The target is a bacterial CRM domain-containing protein.

Target sequence: MPELNSKQISHLRALGHNLNPVVMIGNNGLTDTVLKEIEVSLKAHELIKIKVFGDDRAARVSMLQEICEKTHATAIHHIGKQLVIYRQGENPKISFA

Starting minibinder sequence: DIRPHSYEVESKEGIELFLIFEEINGEYYVAYVVYDEDGEVIEKARAKVSKEVYKKLDENKEKVAKEILEAHKNGKAEEVFKKYVNQ

Predicted starting complex, target first:
């Protein structure tokens, strides 16, 4: 997957603000079931928002890194308890100018 | 610039407002989101707008964002936002 430049990341961040979370991560953390849900959501939407319950920001930073490593997604934005990730599909739905 | 982007304004208290411009399938949207110091969403609103309103707000985004953030402090952010998007 080609690396995103700063303009592309800015574009995705703008789109990300209006997303509703499609994956919720609770006390059981990043389970195999959650990873499968993230994978399905990335295939369907390419740009997704994940909400992580809990107050531990360092854990959320580590979780975002693990998610992106395992799903081959790019981290777009981390605002509080919201994580936004992107993975371009074979038939891209988000165009960049 | 009509392409999706955002403009951020931060208060001295660490509250952040993003004024967000979106073009999706030929439709134009303007929104704002206010985050607290911990990054939790305090309030937000979104409206579909004409291309003309979209460009006018984008050309004035610093003023618009600052006015909405100030209005948030008085509980009037959405009221001010609606005046801008309904012009």
């Amino acid at each position: 997957m080609p690396e995103l430049n700063s303009k592309q990341i800015s574009h995705l961040r703008a789109l990300g603000h209006n997303l509703n979370p499609v994956v919720m991560i609770g006390n059981n953390g990043l389970t195999d079931t959650v990873l499968k849900e993230i994978e399905v959501s990335l295939k369907a939407h390419e740009l997704i928002k994940i909400k992580v319950f809990g107050d531990d920001r360092a854990a959320r930073v580590s979780m975002l890194q693990e998610i992106c490593e395992k799903t081959h997604a790019t981290a777009i934005h981390h605002i509080g308890k919201q994580l936004v990730i992107y993975r371009q599909g074979e038939n891209p739905k988000i165009s960049f100018a | 610039d009509i392409r999706p982007h955002s403009y951020e304004v931060e208060s001295k208290e660490g509250i952040e407002l993003f004024l967000i411009f979106e073009e999706i399938n030929g439709e134009y949207y303007v929104a704002y989101v206010v985050y607290d110091e911990d990054g939790e969403v305090i309030e937000k609103a979104r409206a579909k707008v004409s291309k003309e309103v979209y460009k006018k707000l984008d050309e004035n985004k610093e003023k618009v964002a600052k006015e909405i953030l100030e209005a948030h402090k008085n509980g009037k952010a959405e009221e001010v936002f609606k005046k801008y998007v309904n012009q």

All structures and binding outcomes described here come from computation, and none has been measured.

The first mutant, R3N/P4A/R46E/H72Y, is predicted to leave binding about the same. The starting design cannot be placed reliably on the target, so there are no old contacts to compare. In the mutant's first strand, Ala4 hydrogen-bonds through its backbone to target His11, which binder Asn3 also grazes. Binder Glu46 and Tyr72 make no lasting contact. The starting design remains the parent sequence, on which new mutations are made.

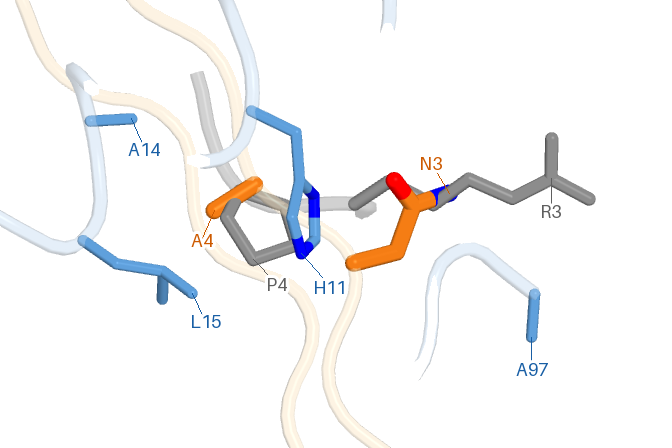
P4A and R3N near target His11, Ala14, Leu15 and Ala97, with old side chains in gray, new ones in orange and target residues in blue. Throughout, dashed lines are the polar contacts of just the one model drawn; the discussion ignores those that don't recur across predictions.

A31Y makes little difference to predicted binding. It puts a large aromatic ring in place of a methyl group on the binder's third strand, but neither version has a dependable position on the target. The mutation is not kept.

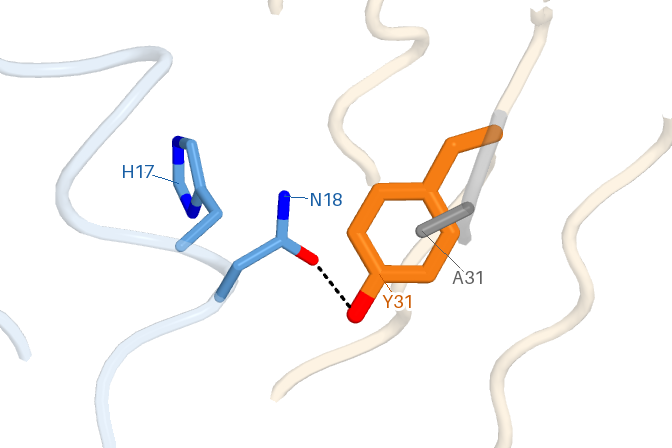
A31Y, shown with target His17 and Asn18.

P4A/S6A/N60E is predicted to strengthen binding. The binder now has a defined position, with its first strand against a target helix. Binder Ala4 makes a backbone hydrogen bond to target His11 and rests against target Leu15, while binder Ala6 brushes target Ala14 and His17. Glu60, in the binder's first helix, has no persistent partner. Replacing proline restores a backbone NH and may suit the strand, but P4A also appears in the first mutant without a gain, so it cannot take sole credit. This mutant becomes the parent sequence.

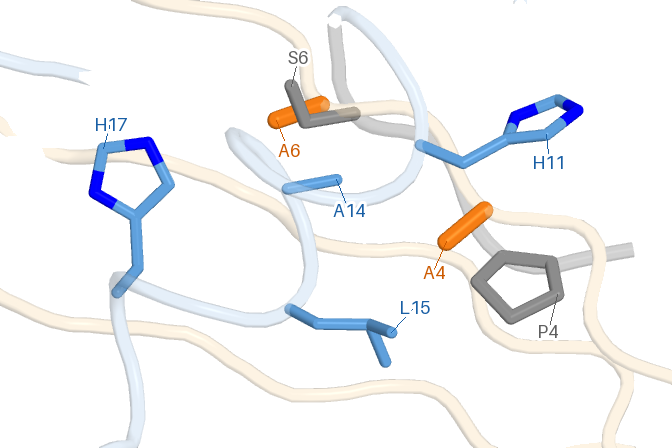
P4A and S6A beside target His11, Ala14, Leu15 and His17.

D1S is predicted to boost binding. Both aspartate and serine at the binder's N-terminus lie against Ala97, the target's last residue, so the contacts do not explain the gain. One possibility is that a neutral side chain sits more comfortably near the target's terminal carboxylate. Ser1 is carried into the parent sequence.

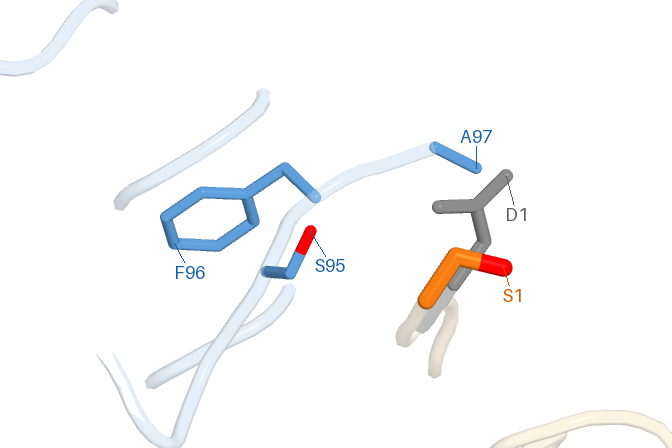
D1S with target Ser95, Phe96 and Ala97.

S1D/R3I/E52K/E78K is predicted to weaken binding sharply. In the parent sequence, Ser1 touches target Ala97, and Arg3 lies against target His11 and Ala97; the two helical glutamates have no stable target contacts. The mutant has no reliable placement. Restoring Asp1 undoes a favorable change and plausibly contributes, but the other mutations may share the blame. The parent sequence stands.

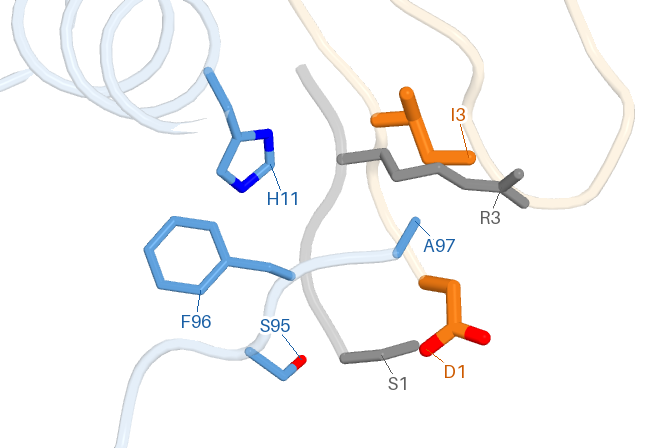
R3I and S1D with target His11, Ser95, Phe96 and Ala97.

I2Q/G39N/E40A/K44Y is predicted to diminish binding greatly, and is dropped. Every replaced residue has a role in the parent sequence. Binder Ile2 nestles against target Leu15 and Ile94 and shares a backbone hydrogen bond with target Ser95. In a binder loop, the Gly39 backbone bonds to target Gln82, and Glu40 forms a salt bridge with target Lys51. Binder Lys44 hydrogen-bonds to target Asn20 and the backbone of target Asn18. With no trustworthy model of the mutant complex, the hydrophobic and polar changes cannot be weighed separately.

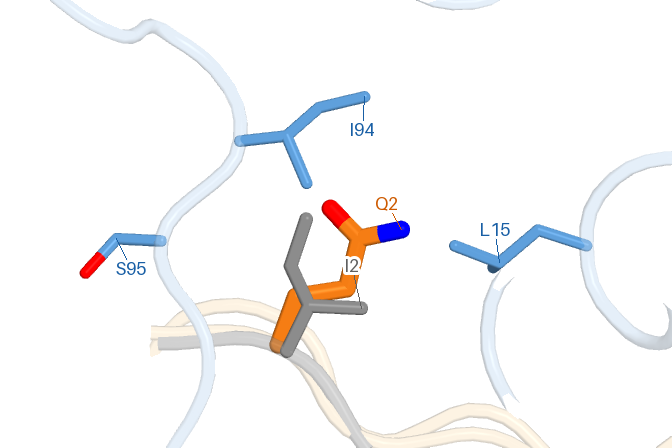
I2Q overlaid on the parent's pose, with target Leu15, Ile94 and Ser95.

For S1D/I2P/R3I/V33I, the prediction is much weaker binding. The mutations alter the binder's N-terminal contacts, along with third-strand Val33, which leans on target His17 and Asn18. Proline has no backbone NH and restricts the chain, so at position 2 it could disturb the pairing with target Ser95. That remains an inference, because the mutant finds no clear position. None of these changes is retained.

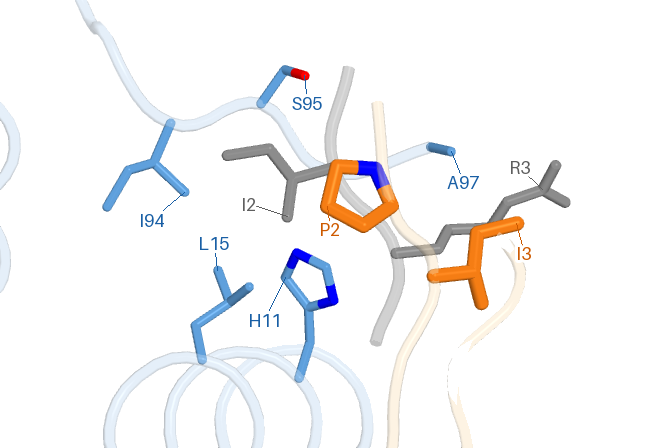
I2P and R3I with target His11, Leu15, Ile94, Ser95 and Ala97.

R3W/A4V/D38Y is predicted to weaken binding severely, so the parent sequence is unchanged. All three side chains grow: at binder Arg3 beside target His11 and Ala97, at binder Ala4 beside target His11 and Leu15, and at binder Asp38, which skims target Gly80. Crowding is a reasonable guess, but the mutant's placement is too uncertain to locate a clash.

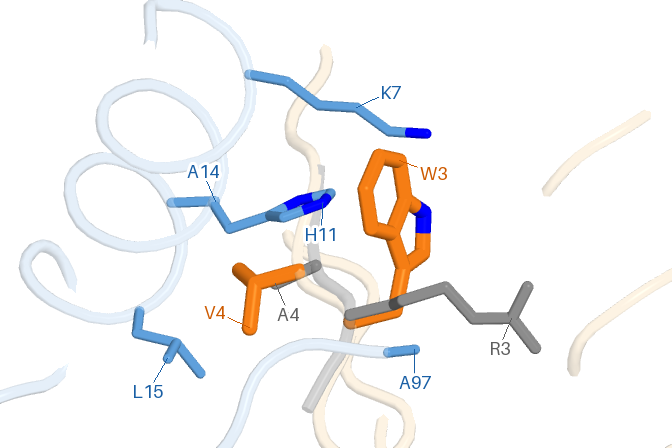
A4V and R3W superimposed on the parent's pose, with target Lys7, His11, Ala14, Leu15 and Ala97.

S1D/I2P/R46I is predicted to diminish binding by a wide margin. It repeats the aspartate and proline at the end of the binder that meets the target's tail, and removes fourth-strand Arg46, which rests on target Asn18. No dependable complex emerges. Both mutants containing Pro2 also contain Asp1, so the cost of proline itself is unresolved. The mutant is set aside.

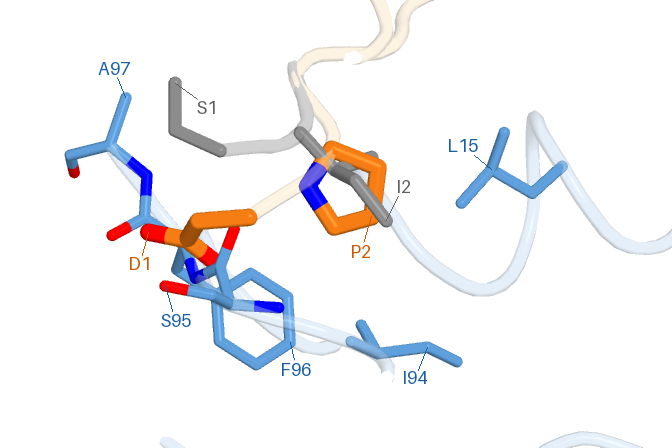
I2P and S1D overlaid on the parent's pose, with target Leu15 and Ile94 through Ala97.

With A4V/I24L/E40V, binding is predicted to weaken greatly. In the parent sequence, Ala4 sits against target Leu15, which second-strand Ile24 only just reaches. A branched valine at position 4 may fit poorly, and valine at position 40 cannot form the salt bridge to target Lys51. The mutant lacks a settled position that could distinguish these explanations, and it is discarded.

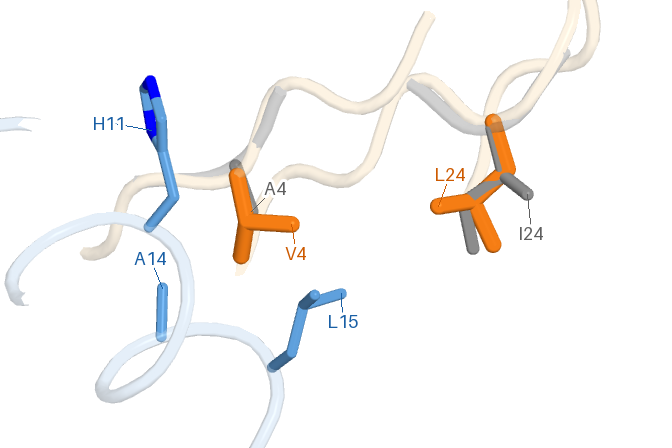
A4V and I24L superimposed on the parent's pose, with target His11, Ala14 and Leu15.

R3I/E16P/F18P/E22T is predicted to boost binding greatly. The binder shifts on the target. In its second strand, Pro16 lies against target His77 and Ile79, where Glu16 had no lasting contact, and Pro18 takes over from Phe18 against target His17. Binder Thr22 gives up the contact Glu22 made with target Leu15, and binder Ile3 keeps target Ala97 but leaves His11.

Unchanged residues also find new partners. Binder Ala6 gains a backbone hydrogen bond to target Ser10 and closer contact with target Ala14, and binder Glu8 gains a salt bridge to target Arg13. Meanwhile, binder Ser1 loses its packing with target Ala97, as does binder Ile2 with target Leu15 and Ile94. Proline often disrupts strands, but here its compact ring may suit the histidine and isoleucine surface. No single mutation can be credited, and all four enter the parent sequence.

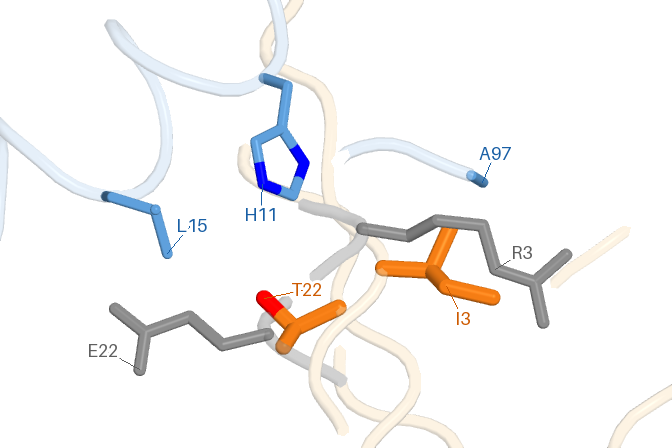
R3I and E22T with target His11, Leu15 and Ala97.

G39Y is predicted to diminish binding steeply. Binder Gly39 lies in a loop that lightly touches target Ile79, Gly80, Lys81 and Gln82; with tyrosine there, the binder cannot be placed with confidence. This loss belongs to one mutation. Glycine probably permits a close approach or a backbone turn that tyrosine cannot, and it stays.

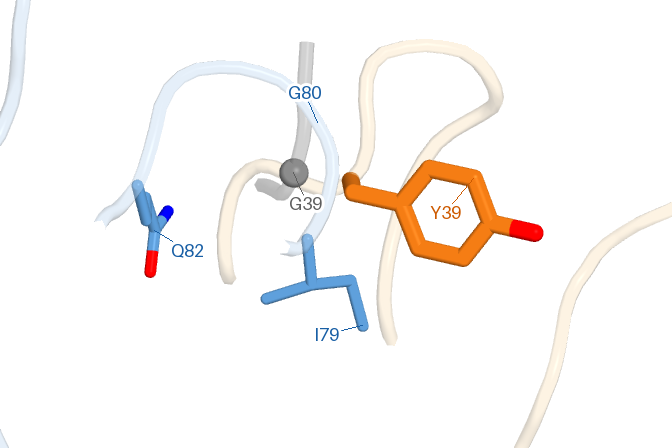
G39Y with target Ile79, Gly80 and Gln82.

I3Y/A6P/I20Y/Y35N is predicted to weaken binding drastically, and is not carried forward. Besides changing binder Ile3 at target Ala97, it alters residues facing the target helix. Binder Ala6 bonds to target Ser10, binder Ile20 covers target Ala14 and His17, and binder Tyr35 hydrogen-bonds to His17 while lying against it and target Ile79. Proline could disrupt the backbone bond, Tyr20 could crowd the helix, and Asn35 could be too short. The mutant yields no reliable complex to test these ideas.

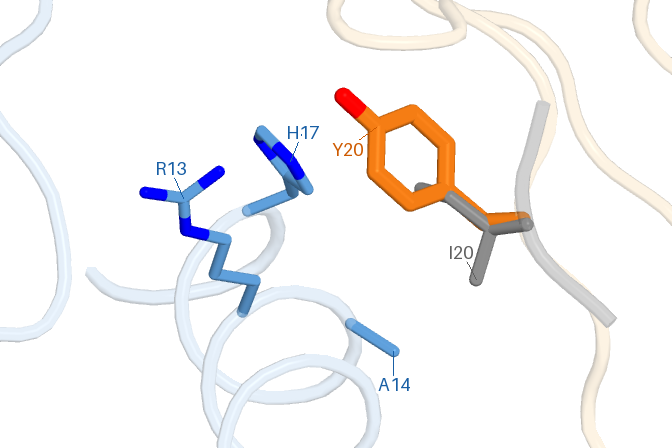
I20Y overlaid on the parent's pose, with target Arg13, Ala14 and His17.

For I2K/I3W/E8R/I20Y, predicted binding is greatly diminished. Binder Ile2 has only glancing contacts by now, and Ile3 meets target Ala97. Binder Glu8, however, pairs with target Arg13 and hydrogen-bonds to target His17 and His77, so arginine here would bring like charges together. Extra bulk at binder positions 3 and 20 may also matter. The mutant has no well-defined placement, and the parent sequence is retained.

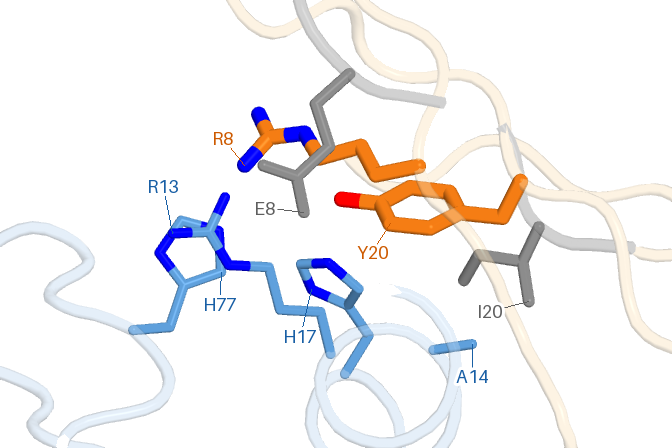
E8R and I20Y superimposed on the parent's pose, with target Arg13, Ala14, His17 and His77.

I3M/G14A/E37R/D38H is predicted to weaken binding substantially. Binder Asp38 holds target Lys81 through a salt bridge, close packing and a hydrogen bond between their backbones. Binder Gly14 grazes target Arg57 and His78, binder Glu37 grazes target Gly80, and binder Ile3 rests on target Ala97. Removing two negative charges and adding arginine near Lys81 could be costly, though the mutant's position is unresolved and no mutation is isolated. It is dropped.

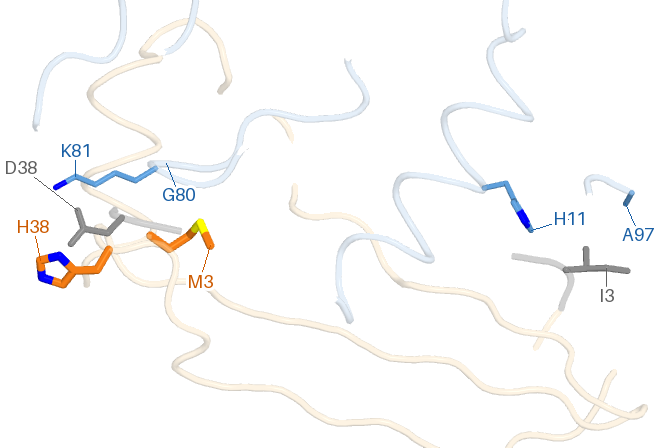
D38H and I3M with target His11, Gly80, Lys81 and Ala97.

A6Q leaves predicted binding essentially unchanged. The backbone hydrogen bond to target Ser10 survives. Where alanine touches target Ala14, the longer glutamine lies along target Arg13 and hydrogen-bonds to target His17. Binder Glu8 in turn loses its bond to His17 and its packing against target His77, so gains and losses may cancel. The parent sequence keeps Ala6.

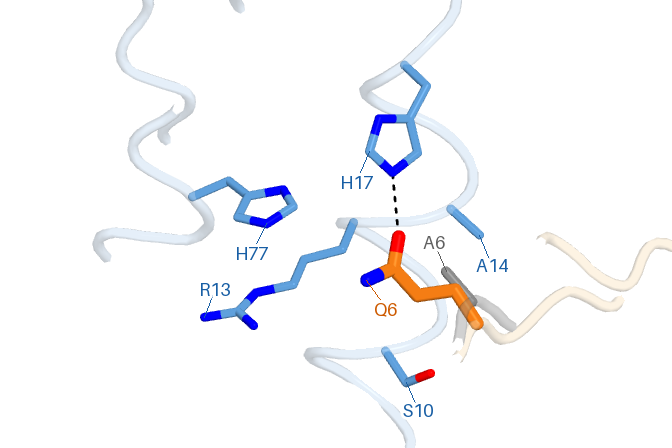
A6Q with target Ser10, Arg13, Ala14, His17 and His77.

E40H is predicted neither to strengthen nor to weaken binding appreciably. Binder Glu40 has a salt bridge to target Lys51 and a hydrogen bond to target Gln82. Histidine instead hydrogen-bonds to Lys51, and the backbones of binder Gly14 and target Gly80 gain a bond. A negative charge therefore seems dispensable here, although Glu40 is retained.

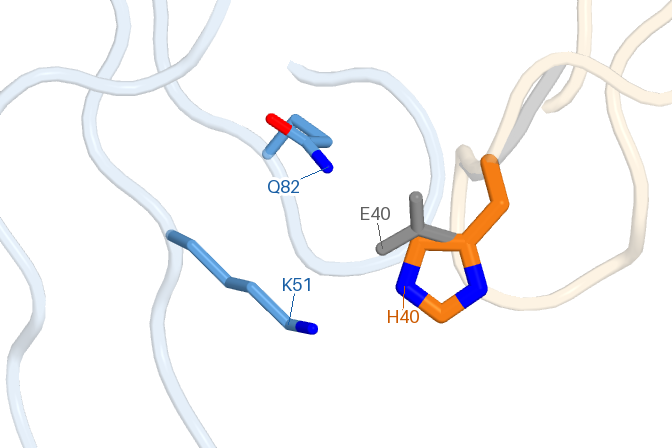
E40H with target Lys51 and Gln82.

E8I is predicted to diminish binding sharply. Isoleucine only brushes target His17 and His77, losing glutamate's hydrogen bonds to both and its salt bridge to target Arg13. The effect spreads: binder Ala6 loses its bond to target Ser10, binder Ile20 its packing with target Ala14, and binder Glu40 its bond to target Gln82. New contacts from binder Ala4 to target Leu15 and binder Gly39 to Gln82 do not compensate. The carboxylate appears to anchor the surrounding interface, and Glu8 stays.

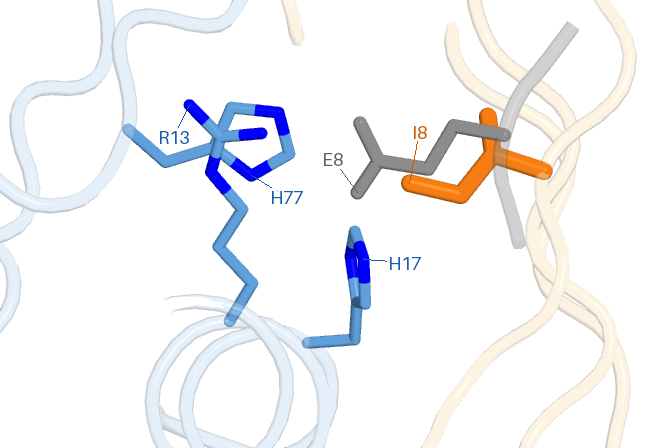
E8I with target Arg13, His17 and His77.

The best design overall is the parent sequence carrying D1S/R3I/P4A/S6A/E16P/F18P/E22T/N60E. It has a confidently modelled interface and is predicted to bind far more strongly than the start.

Its sequence: SIIAHAYEVESKEGIPLPLIFTEINGEYYVAYVVYDEDGEVIEKARAKVSKEVYKKLDEEKEKVAKEILEAHKNGKAEEVFKKYVNQ

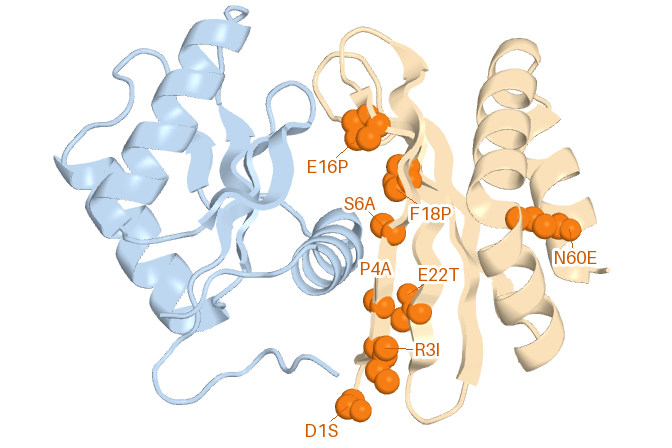
The whole final complex, with the target in pale blue, the binder in pale orange and side chains that differ from the start as orange spheres.

Against this target, the predictions favor a binder that spans the helix face from Ser10 to His17 and the strand and loop from His77 to Gln82. Single mutations give the clearest support to glutamate at binder position 8, facing target Arg13, His17 and His77, and to glycine at position 39, beside the target loop. Serine is also preferred to aspartate at position 1, at least before the binder shifts.

The modelled contacts further suggest compact nonpolar side chains on the binder's strands: Ala4 and Ala6, with their backbones bonded to the target helix, Pro16, Pro18 and Ile20 across target Ala14, His17, His77 and Ile79, and Ile3 at target Ala97. Binder Tyr35 supplies both a ring and a hydrogen bond to target His17, while binder Asp38 and Glu40 complement target Lys81 and Lys51. There is some latitude, since position 6 accepts glutamine and position 40 histidine.

The predictions argue most directly against replacing the carboxylate at binder position 8 with a hydrophobic group, or putting a bulky residue at 39. With less certainty, because these changes come in combinations, they also disfavor proline at 2 or 6, valine at 4, large aromatics at 3 or 20, and a more positive loop facing target Lys81.